# Fitting an antibody Fv to a gamma carbonic anhydrase family protein

The site on this target, a gamma carbonic anhydrase family protein from Actinomycetota, is mostly loop, with small hydrophobic side chains scattered among aspartates, threonines and exposed backbone. A binder has to cover the nonpolar patches while leaving nearby polar groups with partners or access to water.

Target: MPIYALGDLVPDIDSSAYIHPEAVVIGNVTIGSESSVWACAVLRGDDGVISVGNRSNVQDGAVIHTTPIYATTIGDNCTIGHLAHLEGCTIEDGALVGTASVVLHDARVQSGALVGANAVVTGGTVVPPGQWL

Starting Fv: VH: DVQLQESGPSLVKPSQTLSLTCSVTGDSEYDFRWSWIRKFPGNRLEYMGYVNYGGYTSYNPSLKSRISITRDTSKNQYYLDLNSVTTEDTATYYCANGIPAYWGQGTLVTVSA VL: DIVLTQSPATLSVTPGNSVSLSCRASQSPGKLLHWYQQKSHESPRLLIKYHLKRLSGIPSRFRGRGRGTRFRLSINSVETEDFGMYFCQQNFGDKLTFGGGTKLEIK

Structure prediction before any mutation:
């Protein structure tokens, strides 16, 4: 299993979640029911926490980390696209994060928002419903 | 490290606006939520709201008709305005940053006639 | 909003004994739950972030525990400097809330 503790920081993964054998989940990470984490994705909750809600998918090669101050939270029914980088941000229920996009600390991708492929959402930015290029 | 210091009046009359300033010193590599929190007599803490790097604000629903949090990045300061105060607004007011991880020393504001 | 209910309101303990402080959330904060200590005439001090991560300089006798909606702060072998108020706080989303606090006092 590609699921690793860091001392007392142990991943809390719902039994219905799918974790691909080539994914890596480390430390203080919570993954809700019916969510999936795909090949070569990395979720590392060492200094902060990563929370993934229900029925959300973390697609191939996505890298999810935190900052010491900002947790990364992904709500329900979200799609985190291939090769996306999330670091200390909030992805609200139903939001879509496009392939190879970057979402930085204290950014908020609101419900109904779509972050376009290769887009950069800089720190503190709020992405409203609709498309972000 | 970041250091925060509250300043403003210690006494405000009912129906007036309470206005406080938080002065921030030290550098941070990260944009932070700049928050106000108050502690009532009896040790209850209430989160009031924040402004972030991008200018987004989020307020406690119980205060949202009366509260404004703003910032002046050129002065590295952020501000609390609380309108139409009553004696129930008597509290120690803290500015805070992060989770919050950094807190000011707090300033007691008394609302009385 | 996520309501945090702390119990007991007051906990009297003889130094050297161990205690456990409770914080119950009305719905899960996704481990975005933190513990603060506040002594008289001081600002709150963050002890534990993300329910498990003890901050640098915090004694190892402080430990966070819990899962789902139920969280605890344990203090092994309470020392005289530990007396004061303890608060839990959550920041799931942008609507932060505090618990009502537990006063830890000498028995």
């Amino acid at each position: 299993m590609p699921i690793y503790a860091l001392g007392d920081l142990v991943p809390d993964i719902d039994s219905s979640a799918y974790i691909h054998p080539e994914a890596v989940v480390i430390g203080n990470v919570t993954i809700g029911s019916e969510s999936s984490v795909w090949a070569c994705a990395v979720l590392r909750g060492d200094d902060g926490v990563i929370s993934v809600g229900n029925r959300s998918n973390v697609q191939d090669g996505a890298v999810i980390h935190t900052t010491p101050i900002y947790a990364t939270t992904i709500g329900d029914n979200c799609t985190i696209g291939h090769l996306a980088h999330l670091e200390g941000c909030t992805i609200e229920d139903g939001a879509l994060v496009g392939t190879a996009s970057v979402v930085l600390h204290d950014a908020r991708v609101q419900s109904g928002a779509l972050v376009g492929a290769n887009a950069v959402v800089t720190g503190g930015t709020v992405v409203p419903p609709g498309q972000w290029l | 490290d970041v250091q925060l210091q509250e300043s403003g009046p210690s006494l405000v009359k009912p129906s007036q606006t309470l206005s406080l300033t938080c002065s921030v010193t030290g550098d941070s590599e990260y944009d932070f939520r700049w928050s106000w929190i108050r502690k009532f007599p009896g040790n209850r803490l209430e989160y009031m709201g924040y402004v972030n790097y991008g200018g987004y604000t989020s307020y406690n629903p119980s205060l949202k008709s009366r509260i404004s949090i703003t910032r002046d990045t050129s002065k590295n300061q952020y501000y609390l305005d609380l309108n139409s105060v009553t004696t129930e607004d008597t509290a120690t007011y803290y500015c805070a940053n992060g989770i919050p991880a950094y807190w000011g020393q707090g300033t007691l504001v008394t609302v009385s006639a | 909003d996520i309501v945090l209910t702390q119990s007991p309101a007051t906990l009297s303990v003889t130094p050297g004994n161990s205690v456990s402080l409770s914080c119950r959330a009305s719905q899960s904060p996704g481990k975005l739950l933190h513990w603060y200590q506040q002594k008289s005439h001081e600002s709150p001090r963050l002890l534990i972030k993300y329910h498990l991560k003890r901050l640098s300089g915090i004694p190892s006798r402080f430990r966070g525990r819990g899962r789902g909606t139920r969280f605890r702060l344990s203090i092994n072998s309470v020392e005289t400097e530990d007396f004061g108020m303890y608060f839990c706080q959550q920041n799931f989303g942008d609507k932060l809330t505090f618990g009502g606090g537990t006063k830890l006092e000498i028995k």

All structures and binding changes here come from computation, not experiment. Numbering runs sequentially along each chain. Binder residues are marked VH or VL, and unmarked residues belong to the target.

## 1. VH Y30→R and VL L32→E

VH Y30 in CDR-H1 rests against T67, while VL L32 in CDR-L1 covers V49, A71 and T73. The double mutant is predicted to bind far more weakly than the start, which remains the working design. It cannot be placed reliably on the target, so no new contacts can be read. A carboxylate on a largely nonpolar patch is a plausible cost, but this mutant does not separate the two substitutions.

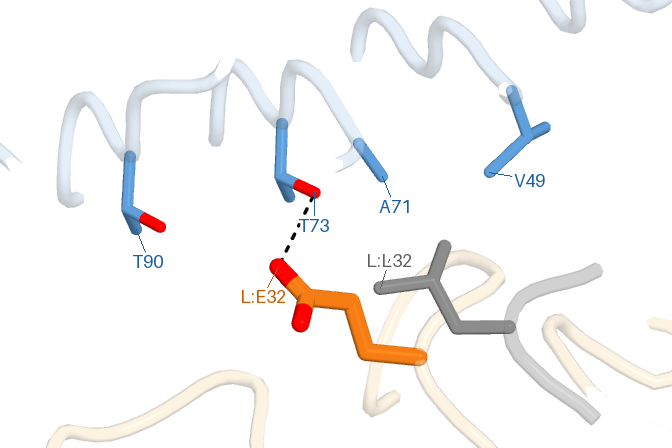
VL L32→E, with the old side chain gray, the new one orange and target residues V49, A71, T73 and T90 blue. Only one of the repeated predictions is pictured each time, with dashes for its possible hydrogen bonds; the description keeps to bonds found in a majority of the models.

## 2. VL Y50→I

VL Y50 in CDR-L2 lies over G48, V49 and A71. It hydrogen-bonds to the backbones of I69 and A71, and through its own backbone to N28. Predicted affinity decreases, and the substitution is dropped. Isoleucine only grazes N28, D47, G48, V49 and P68, and VL L32 loses T73. A shorter, branched side chain probably cannot fill the ring's space.

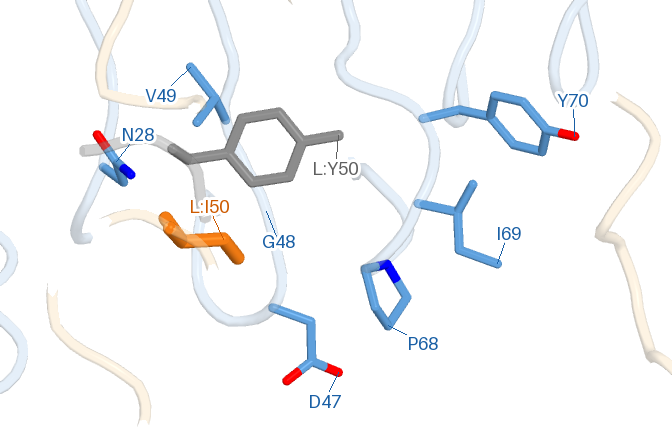
VL Y50→I with target residues N28, D47, G48, V49, P68, I69 and Y70.

## 3. VL Y50→F

The same tyrosine over G48, V49 and A71 now loses just the hydroxyl that bonds to the target backbone. This mutant is a better predicted binder and becomes the working design. Phenylalanine keeps the ring's packing without the hydrogen bonds, although VL L32 slips off A71 and T73. The ring seems to be what matters, and the hydroxyl may not repay the cost of leaving water.

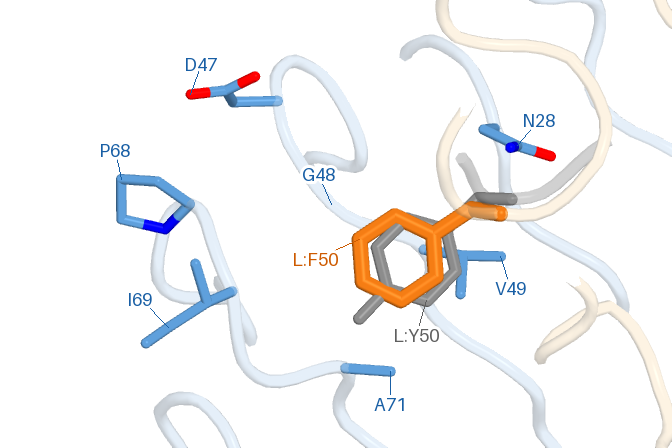
VL Y50→F among target residues N28, D47, G48, V49, P68, I69 and A71.

## 4. VH I99→T

VH I99 in CDR-H3 sits against I69. With threonine there, the Fv is predicted to bind more weakly, so isoleucine stays. Threonine still meets I69, and contacts appear elsewhere: VH F32 with D106, VL L32 with A71 and VL F92 with T73. These contacts do not explain the loss, though a smaller, polar side chain may be a poorer partner for I69.

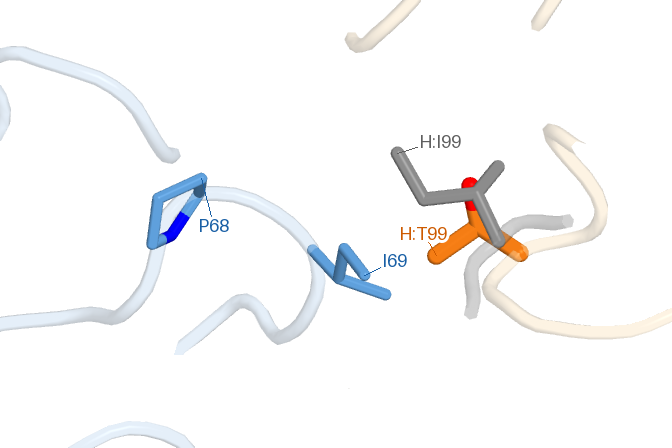
VH I99→T beside target residues P68 and I69.

## 5. VH D31→V and VL K53→R

VH D31 in CDR-H1 hydrogen-bonds through its backbone to Y70, and VL K53 in CDR-L2 brushes D46 and D47. Predicted affinity is essentially unchanged, and neither substitution is kept. The valine hardly reaches Y70, whereas the arginine lies against L9 and bonds to the D46 backbone. VH Y53 also meets G124. A gain and a loss may cancel, or both may be unimportant.

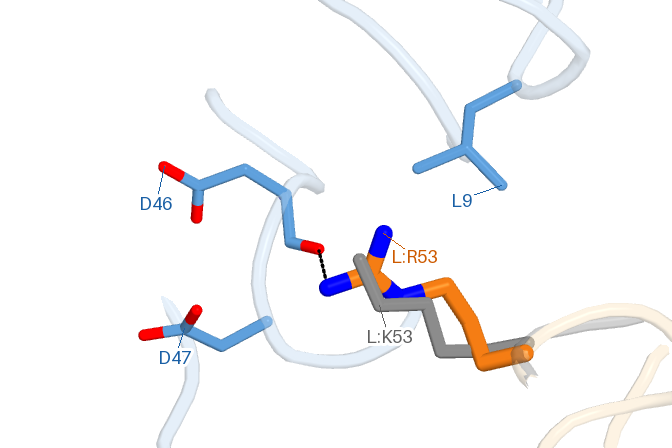
VL K53→R with target residues L9, D46 and D47.

## 6. VH Y30→R

In the working design, VH Y30 leans on P68. Arginine alone leaves predicted binding about the same and is not adopted. It finds no stable partner, while VL L32 regains A71 and T73 and VH N52 loses its packing against G124. This tolerance points to VL L32→E as the likely problem in mutant 1, although the background now differs at VL position 50.

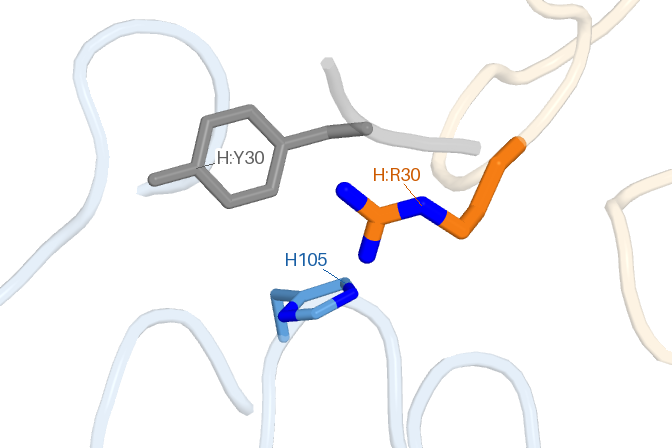
VH Y30→R near target residue H105, with the old binder overlaid on the new pose.

## 7. VH G54→K

VH G54 in CDR-H2 makes only glancing contact with G124. Predicted affinity increases, and the lysine joins the working design. It hydrogen-bonds to T122, T125 and the G123 backbone, and lies along G124. Neighbouring VH Y53 now touches and bonds to G123, and VL L32 gains A71, while VH N52 loses its packing with G124. The benefit probably comes from a long donor reaching oxygens that glycine cannot.

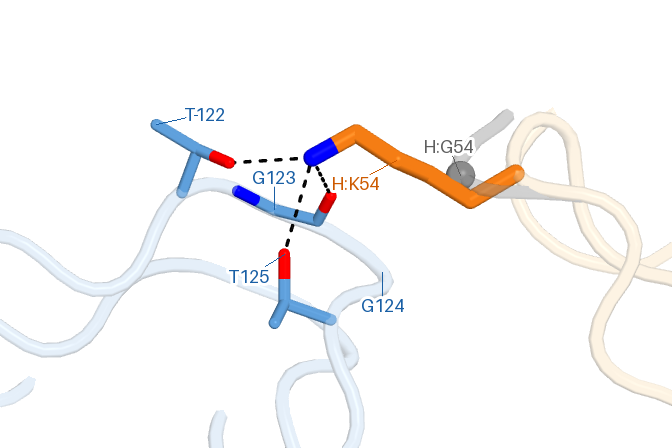
VH G54→K with target residues T122, G123, G124 and T125.

## 8. VL L32→T and VL F50→L

Both residues cover V49 and A71. VL L32 also reaches T73, while VL F50 meets G48 and bonds through its backbone to N28. The mutant is a far poorer predicted binder and is discarded. No trustworthy pose emerges. Shrinking both side chains plausibly uncovers their shared hydrophobic patch, in line with mutant 2, but neither can be blamed alone.

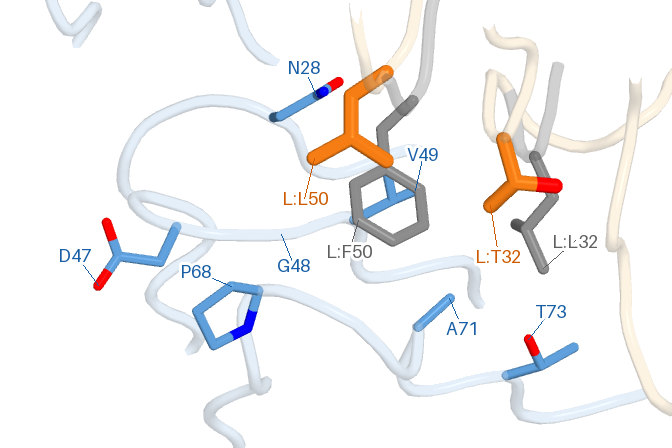
VL F50→L and VL L32→T with target residues N28, D47, G48, V49, P68, A71 and T73.

## 9. VH R33→H

VH R33 in CDR-H1 lies against Y70, bonds to it through its own backbone and forms a salt bridge with D106, close to the positive R108. The mutant is predicted to bind about equally well, and arginine is retained. Histidine preserves the Y70 contacts and hydrogen-bonds to D106. Relief from repulsion by R108 may offset the lost salt bridge.

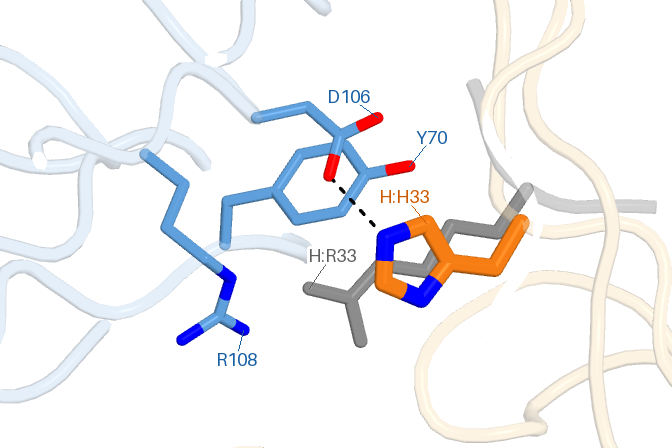
VH R33→H beside target residues Y70, D106 and R108.

## 10. VH N52→Y

VH N52 in CDR-H2 hydrogen-bonds to D106 and the G124 backbone. Predicted affinity decreases sharply, leaving the working design as it is. The modelled complex is too uncertain to show new contacts. Tyrosine may be too bulky for the spot where a compact amide links two target loops.

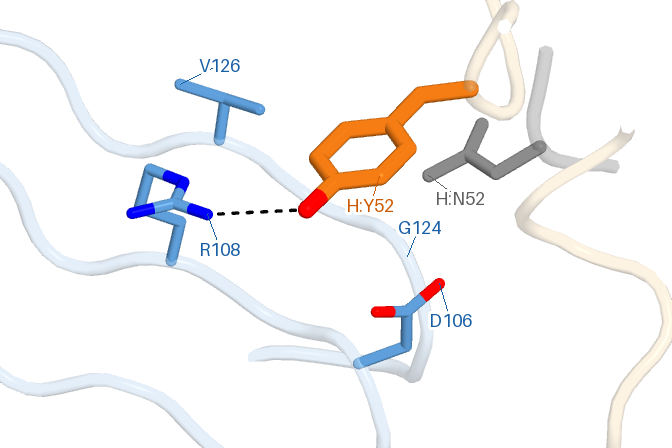
VH N52→Y with target residues D106, R108, G124 and V126.

## 11. VH F32→Y and VL K53→I

VH F32 in CDR-H1 now only skims Y70, and VL K53 rests against D47. This mutant is predicted to bind more tightly, and both substitutions carry forward. The tyrosine settles against I69 and the isoleucine covers L9, D47 and G48, while VL K49 loses its packing with D47. Better nonpolar coverage is the likely reason, but the share of each substitution is unknown.

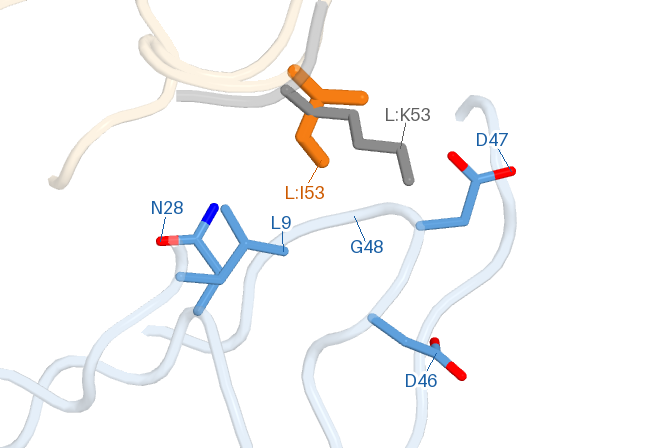
VL K53→I among target residues L9, N28, D46, D47 and G48.

## 12. VH R33→Y and VL L52→V

VH R33 bonds to Y70 and pairs with D106, while VL L52 in CDR-L2 contacts L9. The result is a poorer predicted binder, and both substitutions are set aside. Tyrosine meets Y70 but leaves D106, and valine scarcely reaches D8, L9 and N28. VH Y30 and VH Y32 lose P68 and I69 respectively, although new hydrogen bonds join VH Y32 to Y70 and VL K31 to V10. Either the missing D106 partner or the looser packing could be responsible.

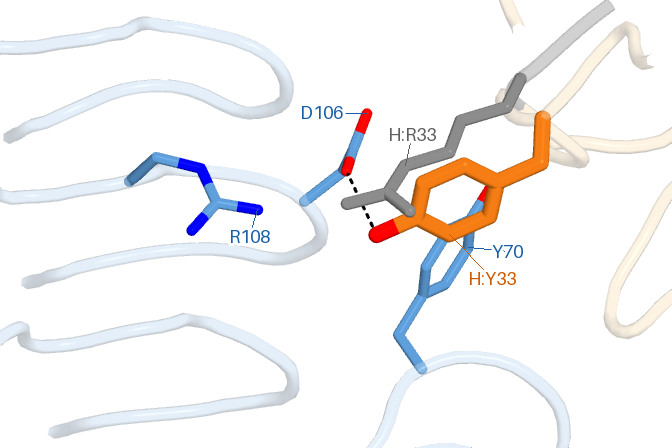
VH R33→Y with target residues Y70, D106 and R108.

## 13. VL K31→R

VL K31 in CDR-L1 hydrogen-bonds to N28 and lies against V49. With arginine, predicted affinity increases, making this the working design. The new side chain keeps those contacts, bonds to the V10 backbone and reaches T30. Since the charge is unchanged, the gain probably reflects the longer reach and extra donors of the guanidinium group.

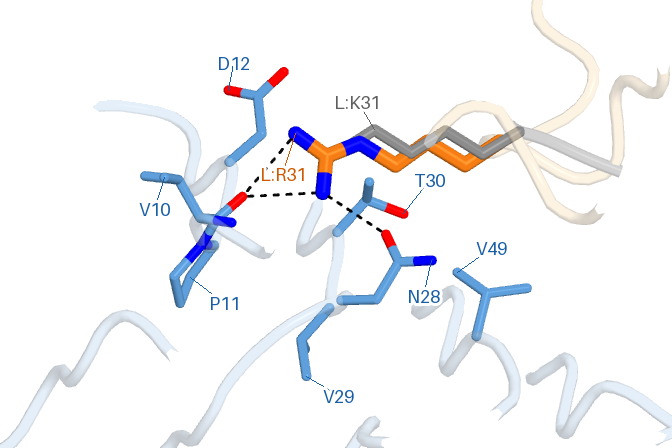
VL K31→R with target residues V10, P11, D12, N28, V29, T30 and V49.

## 14. VH Y30→I

VH Y30 now covers P68 and I69. Predicted affinity holds roughly steady, and tyrosine stays. Isoleucine makes no lasting contact, and VH D31 loses a hydrogen bond to H105. As in mutant 6, the tyrosine's contacts appear to contribute little.

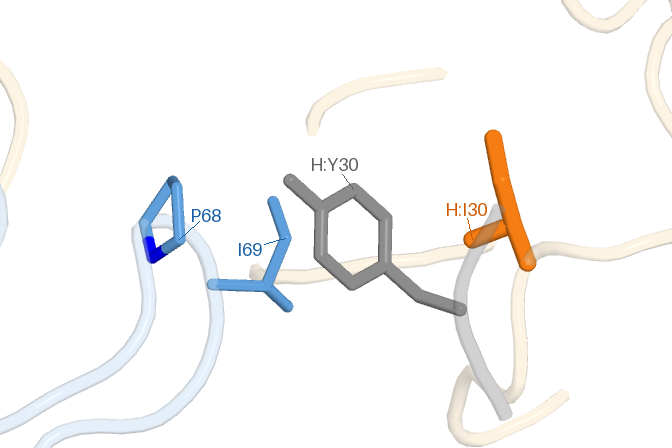
VH Y30→I beside target residues P68 and I69.

## What the predictions favor

The best design is mutant 13, predicted to bind far more tightly than the start, with a confidently modelled interface. It carries VH F32→Y, VH G54→K, VL K31→R, VL Y50→F and VL K53→I.

Final Fv: VH: DVQLQESGPSLVKPSQTLSLTCSVTGDSEYDYRWSWIRKFPGNRLEYMGYVNYKGYTSYNPSLKSRISITRDTSKNQYYLDLNSVTTEDTATYYCANGIPAYWGQGTLVTVSA VL: DIVLTQSPATLSVTPGNSVSLSCRASQSPGRLLHWYQQKSHESPRLLIKFHLIRLSGIPSRFRGRGRGTRFRLSINSVETEDFGMYFCQQNFGDKLTFGGGTKLEIK

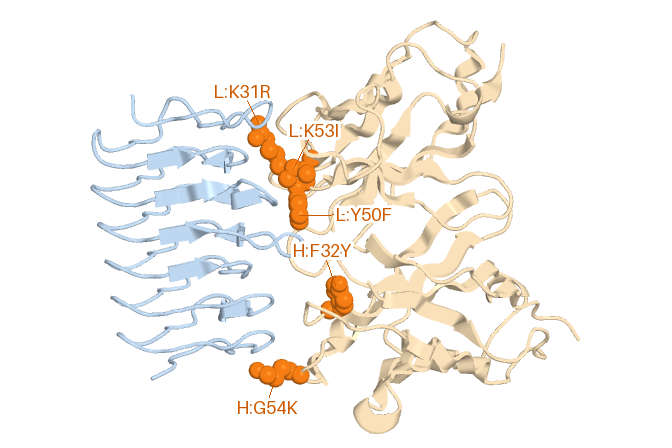
The whole final complex, with the target pale blue, the binder pale orange and side chains that differ from the start as orange spheres.

The predictions favor a hydrophobic centre over G48, V49, I69 and A71. Phenylalanine does best of the residues tried at VL position 50, with VL L32 beside it and VH I99 against I69. VH Y32 and VL I53, supported only as a pair, extend this cover.

Around that centre, they favor long hydrogen-bond donors that reach backbone and side-chain oxygens: VH K54 on the loop from T122 to T125, and VL R31 at V10 and N28. Near D106 they favor the compact VH N52 and accept arginine or histidine at VH position 33. VH position 30 tolerates both replacements tried.

The changes to avoid are an aliphatic replacement for the ring at VL position 50, a small polar residue at VH position 99 and a bulky ring at VH position 52. Polar or acidic residues at VL position 32 also look unfavorable, though that evidence comes only from double mutants.